Point mutations in a nanobody against a class I SAM-dependent methyltransferase

The target is a class I SAM-dependent methyltransferase from Actinomycetes.

Target sequence: MSEDVLADQVGYYRRRAGEYDATAYGDVTAARERIARLVARMRPAGRVLEIACGTGLWTEALAAHAATLLAIDAAPETIAIARDRVPATVAFEVADVFAWSTAERFDVVFFSAWLSHVPDSHFARFWDQLRGLLAEDGRVLFLDEHVDEQAKEAWVGDEIVERTLQDGRTFRIVKQFIDPGTLVERLRGLGWDCRIERDGTDWILGEARPLPGH

Starting nanobody, numbered sequentially rather than by an antibody scheme: EVQLLESGGGEVQPGGSLRLSCAASGFTVSSYVMSWYRQAPGKQREWVSTISRKLRTYYAESVKGRFTISRDNAKNTLYLQMSSLRAEDTAVYYCAKFNAIYFGLSSSLITYWGQGTLVTVKP

This is the structural model for those sequences.
Amino acid sequence: MSEDVLADQVGYYRRRAGEYDATAYGDVTAARERIARLVARMRPAGRVLEIACGTGLWTEALAAHAATLLAIDAAPETIAIARDRVPATVAFEVADVFAWSTAERFDVVFFSAWLSHVPDSHFARFWDQLRGLLAEDGRVLFLDEHVDEQAKEAWVGDEIVERTLQDGRTFRIVKQFIDPGTLVERLRGLGWDCRIERDGTDWILGEARPLPGH
Amino acid sequence: EVQLLESGGGEVQPGGSLRLSCAASGFTVSSYVMSWYRQAPGKQREWVSTISRKLRTYYAESVKGRFTISRDNAKNTLYLQMSSLRAEDTAVYYCAKFNAIYFGLSSSLITYWGQGTLVTVKP
């Protein structure tokens, strides 16, 4: 994937924010309510790790359920926003997940809108790393866009989607939409039992546990 | 229109001090997360320090205890006070502004960069 496509993706998100939500924190009231309901349904209790926490939209909701919460993200700026949003008891660490390790084990490892951006070359390694992070009887919880959203995109190559702003300019972004059946089979091949359910028309929730004798 | 104008760079002896300024226009500094980055010749741009809207400060391990980020809301200006400077601190220093944007159940960041100011610490 070239730097030109990545730069174009950044340009798209900057332009789109100007059309719909231009503030640093935006109006997230409806999203926060939906996130709170989804998190309550998933019941992420015990020691919780959030990977790629971003600006802390999910971190806030997870904190209401976790006995302890550690949130990591590679971008110190997103963590700075997230810390301002959540209780001081939430721990944060600036980290690249692919270069990060810890002796701590977690009852829940959570990520949202992250899996769809993990390149194929890193997929098996990422899921192997997740296995090493889980405590006994631990589980991975994740949320991402349903594959049906793929048909609404203007594809111009493998993993590359073209988006159009209201003023007619176009941009290219990197995306892999998740087909639930394909993902469940892929994860089983890597030693994971994964169950996926749909939320609304646009999102999926996944729960994965290591298969016995993984 | 967002503009970030860095100043205060120059040459300094090891152990010396400099204060960098970033004068902002087109937005209110206190309403956004702001950072300093630096880029040494032949190297990738690296994060130096961040200040949040609530005045929480964060530092790269390599500069902790030597650098202080701050802002002056009345002057709409971000600062980086650098002390105990070392040869490895030689770089072009950039001011950065971050906007969070919202898409569905997730968010992302847009970054605006200044032009940079050169800091040279003599060997």

All structures and binding outcomes here are computer predictions, not measurements.

The first variant takes Phe98 to Ile in the binder's CDR3, where the phenylalanine rests against target Glu77. This mutation yields a binder predicted to be tighter than the start. Isoleucine keeps the Glu77 contact, and binder Arg56 now lies against target Arg83. A smaller hydrophobic side chain may let the surrounding surfaces settle together. The variant becomes the working design.

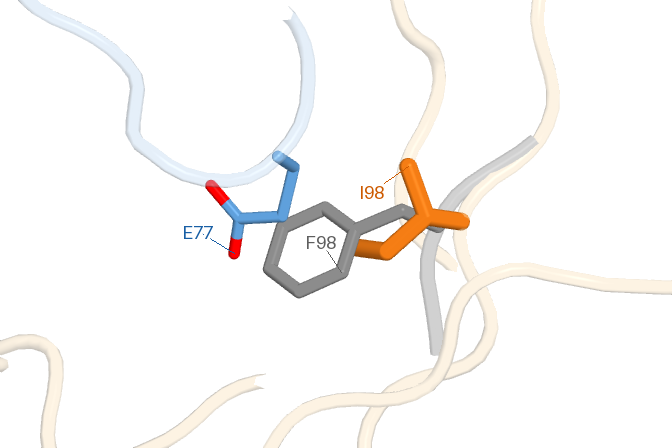
Phe98 to Ile beside target Glu77, with the old side chain in gray, the new one in orange and the target in blue. These views use one predicted model apiece and draw its polar contacts as dashes; the text counts only contacts that most of the models share.

Ser35 to Asn changes a CDR1 residue that hydrogen bonds to the same target glutamate. Compared with the working design, this variant shows a loss of predicted affinity. Asparagine only grazes Glu77, and binder Val33 and Tyr37 stop packing against it. Although an amide can donate hydrogen bonds, it is probably too long for a spot that suits a hydroxyl. Ser35 stays.

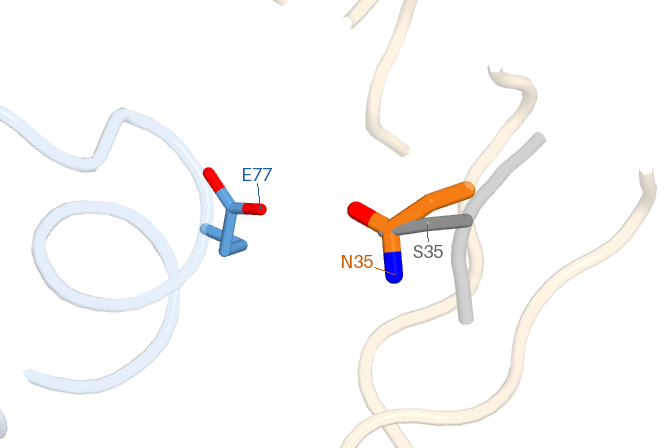
Ser35 to Asn, with target Glu77.

Leu105 to Val shortens a CDR3 side chain nestled among target Ala31, Arg34, Ile35, Trp58 and Trp203. The computed effect on binding is neutral. Valine loses Ala31 but keeps the other contacts and the backbone hydrogen bond to Trp58, which seems to be enough for this largely hydrophobic patch. With nothing gained, the working design keeps leucine.

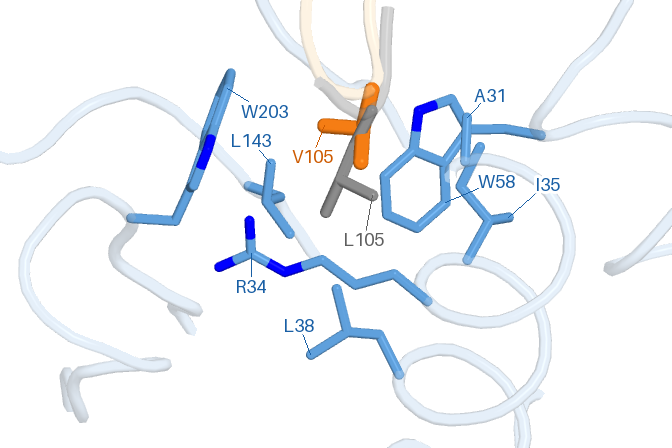
Leu105 to Val among target Ala31, Arg34, Ile35, Trp58 and Trp203.

Tyr102 to Val removes a CDR3 ring that touches target Ala24, Tyr25, Val28 and Leu57, in a residue that also hydrogen bonds to target Arg85. With this mutation, binding is expected to stay about the same. The binder shifts, and valine retains Val28 and Leu57 while meeting target Tyr20 through packing and a backbone hydrogen bond. Binder Val33 and Ser35 lose their hold on target Glu77, so gains and losses may cancel. Tyr102 is retained.

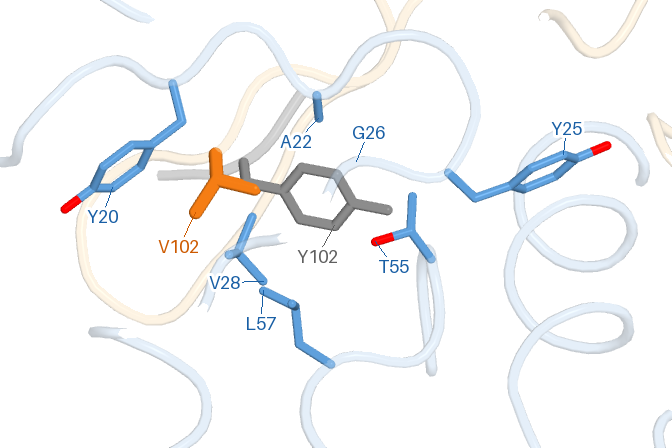
Tyr102 to Val, with target Tyr20, Tyr25, Val28 and Leu57.

Ile110 to His alters a CDR3 position that has no consistent target contact in the working design. Checked in silico, it looks like a wash. Histidine finds no lasting partner either, which is presumably why the swap matters little, and it is not carried forward.

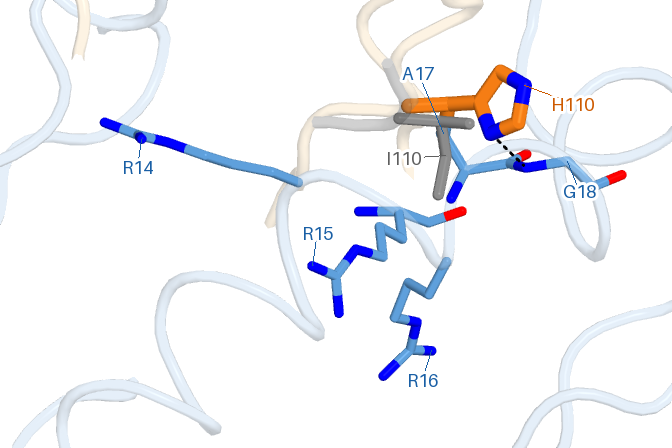
Ile110 to His near target Arg14, Arg15 and Arg16, with the old binder laid onto the new pose.

Thr111 to Glu changes the next CDR3 residue, which also lacks a regular partner on the target. The result is a binder predicted to be far looser, with no reliable bound arrangement. Lost threonine contacts cannot explain that. The new negative charge might be unwelcome near target Asp21 or might disturb the loop, but both are guesses. Thr111 stays.

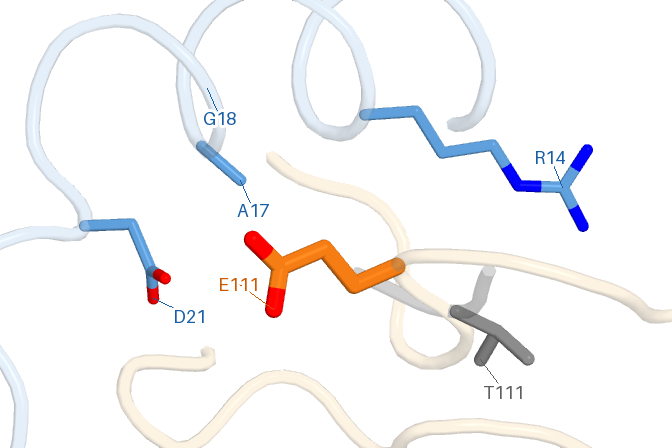
Thr111 to Glu laid onto the earlier design's pose, with target Arg14, Ala17, Gly18 and Asp21.

Lys97 to His replaces a CDR3 residue that forms a salt bridge with target Asp21. Relative to the working design, the variant loses modelled affinity. Histidine makes no persistent contact, and a new backbone hydrogen bond from binder Val33 to target Tyr25 does not make up for it. Being shorter and mostly uncharged, histidine likely cannot stand in for lysine in the ion pair, so Lys97 remains.

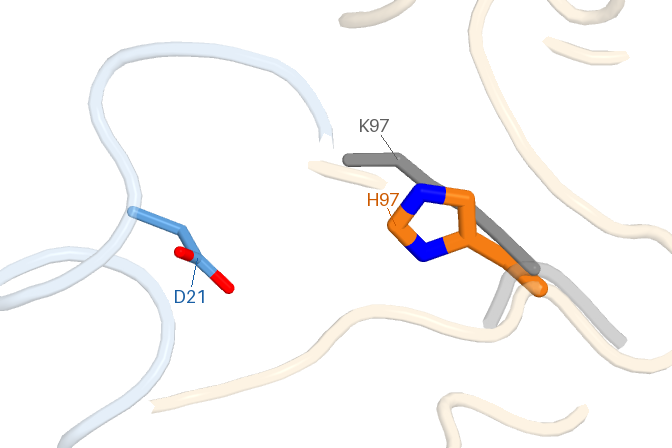
Lys97 to His, with target Asp21.

Arg53 to Glu reverses the charge of a CDR2 residue lying against target Tyr25. Judged against the working design, the predicted effect is neutral. Glu53 hydrogen bonds through its backbone to target Asp84, while binder Val33 and Ser35 let go of target Glu77. A backbone bond needs no particular side chain, which may explain the tolerance. Arginine is kept.

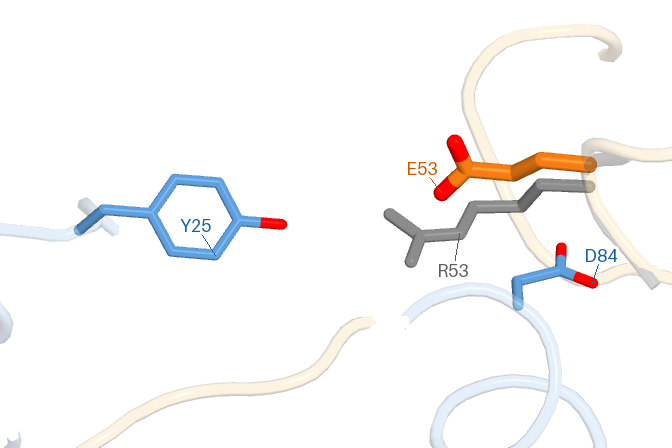
Arg53 to Glu, with target Tyr25 and Asp84.

Ser107 to Lys lengthens a CDR3 residue that hydrogen bonds to target Thr55. If lysine goes in, binding is predicted to weaken. It lies against target Gly54 instead, and the pose moves. Binder Tyr102 trades its hydrogen bond to target Arg85 for one to Thr55, and binder Leu105 loses target Ala31 and Arg34. The long, charged chain apparently unseats the loop, and the mutation is dropped.

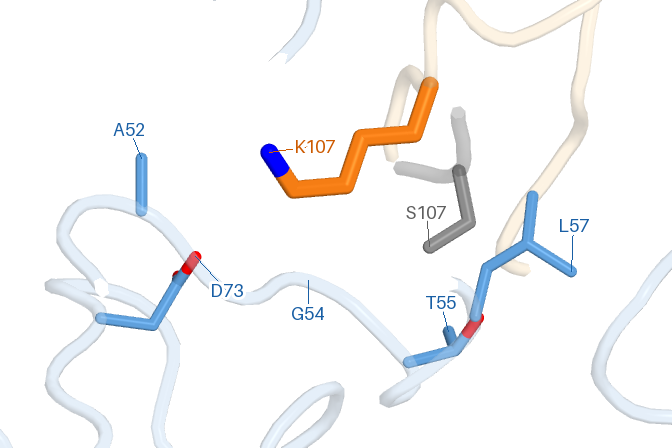
Ser107 to Lys, with target Gly54, Thr55, Leu57 and Asp73.

Ser52 to Met is in CDR2, where the serine sits against target Ala80 and hydrogen bonds to target Asp84. In silico, this looks like a major downgrade, and no dependable complex emerges. Methionine lacks the hydroxyl and is probably too bulky so close to the target helix. Ser52 stays.

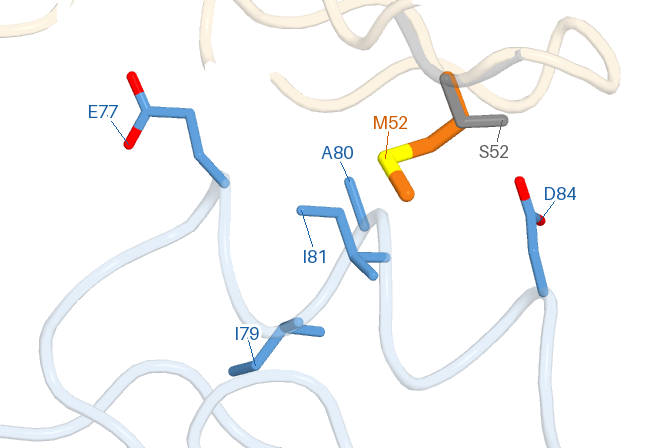
Ser52 to Met laid onto the earlier design's pose, with target Ala80, Ile81 and Asp84.

Arg56 to Tyr replaces a CDR2 residue that forms a salt bridge with target Asp84 but also presses against the like-charged target Arg83. The mutation yields a tighter predicted binder. Tyrosine keeps the Arg83 contact, binder Arg53 takes up a salt bridge with Asp84, and binder Tyr58 reaches target Ile79. The likely benefit is that repulsion disappears while Asp84 still has a positive partner. Tyr56 joins Ile98 in the working design.

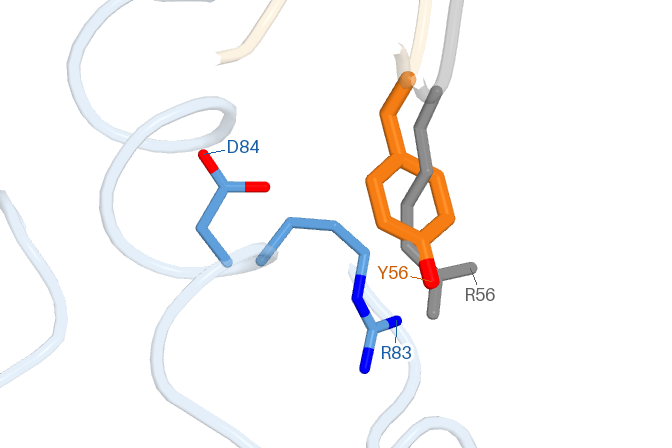
Arg56 to Tyr, with target Arg83 and Asp84.

Thr111 to Ile returns to the CDR3 threonine that has no stable target contact. Against the updated working design, the variant shows essentially no change in computed affinity. Isoleucine touches target Arg14, but the binder shifts and its Val33, Ser35 and Thr50 lose contact with target Glu77. This looks like an even trade, and it suggests that glutamate's trouble here was more than the loss of threonine. The mutation is not kept.

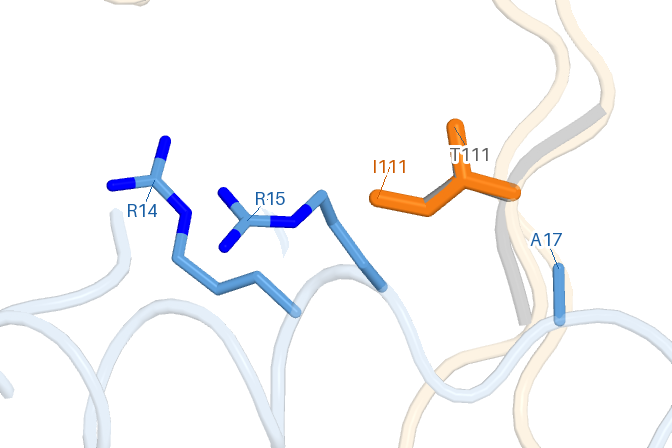
Thr111 to Ile near target Arg14, Arg15 and Ala17, with the old binder laid onto the new pose.

Ala100 to His enlarges a CDR3 residue that only brushes target Thr55 and Ile81. The predicted effect is a reduction in binding. Histidine packs more fully against both, so the contacts alone do not explain the result. Burying a polar ring without a hydrogen bond partner may cost more than the packing returns. Ala100 remains.

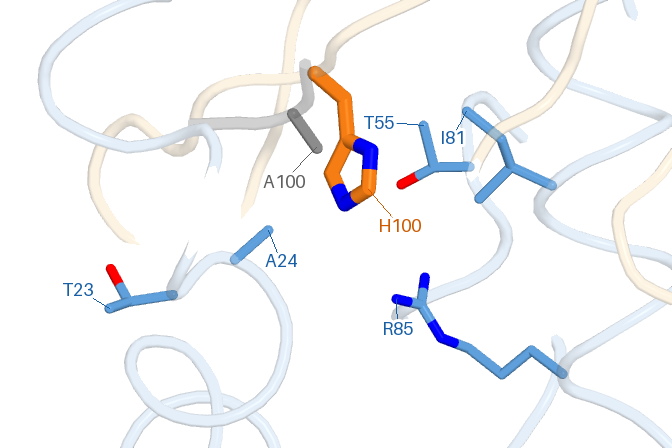
Ala100 to His, with target Thr55, Ile81 and Arg85.

Thr50 to Lys changes a CDR2 residue tucked against target Glu77. If it is introduced, binding is expected to weaken sharply, and the binder no longer docks convincingly. Lysine beside glutamate sounds attractive, but there is probably no room for it where several binder residues already converge. Thr50 stays.

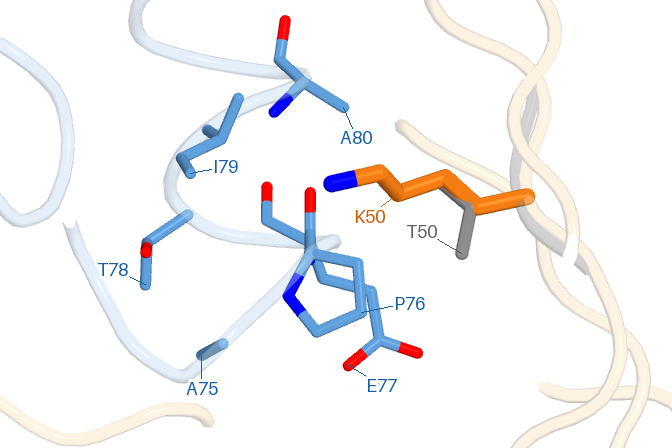
Thr50 to Lys laid onto the earlier design's pose, with target Pro76, Glu77 and Ala80.

Ser106 to Tyr puts a ring at a CDR3 position in light contact with target Leu57 and Ala113. Computationally, it comes out about even. Tyrosine meets target Ala113, Glu145 and Trp203 and hydrogen bonds to Glu145. As the pose shifts, binder Ile101 gains target Ala22, but binder Val33 leaves target Glu77 and binder Leu105 loses its backbone bond to target Trp58. The new contacts seem only to offset the old, and serine is kept.

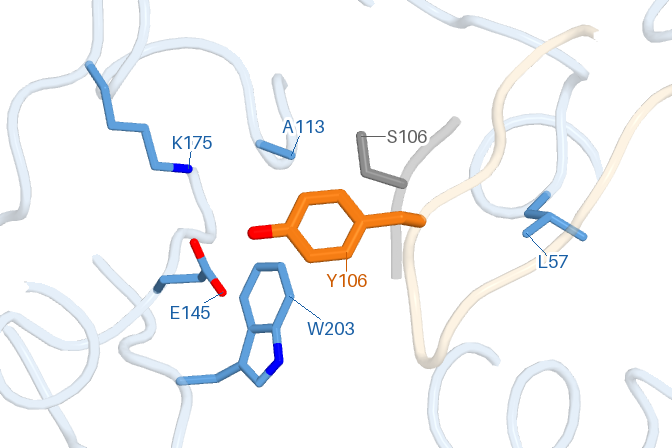
Ser106 to Tyr, with target Leu57, Ala113, Glu145 and Trp203.

The best design overall carries Phe98 to Ile and Arg56 to Tyr. It has a confidently modelled interface and is predicted to bind far better than the start.

Final sequence: EVQLLESGGGEVQPGGSLRLSCAASGFTVSSYVMSWYRQAPGKQREWVSTISRKLYTYYAESVKGRFTISRDNAKNTLYLQMSSLRAEDTAVYYCAKINAIYFGLSSSLITYWGQGTLVTVKP

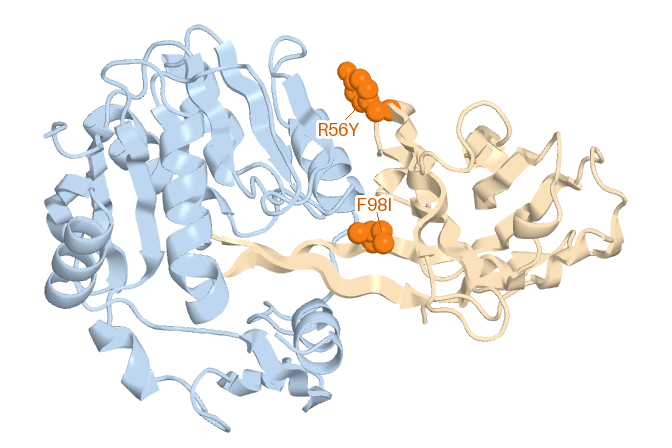
The final complex, with the target in pale blue, the binder in pale orange and binder Tyr56 and Ile98 as orange spheres.

For this target, the predictions favor a close fit along the helix from Pro76 to Arg85. Around target Glu77, that means hydrogen bonds from binder Ser35 and Tyr37 and compact packing from Val33, Thr50 and Ile98. Further along, target Asp84 pairs with the binder's small Ser52 and with Arg53, while target Arg83 is better matched by a neutral ring at binder position 56 than by another positive charge.

In CDR3, the predictions favor a positive Lys97 for target Asp21, a small Ala100, a short polar Ser107 for target Thr55, and an aliphatic residue at 105 against target Trp58 and Trp203. Binder positions 53, 102, 106 and 110 each tolerate the one substitution tried, without benefit. The changes to avoid are longer side chains at binder positions 35, 50, 52, 100 and 107, loss of the charge at 97, and glutamate at 111. Extra contacts bring no predicted gain here when they come at the cost of existing ones around target Glu77.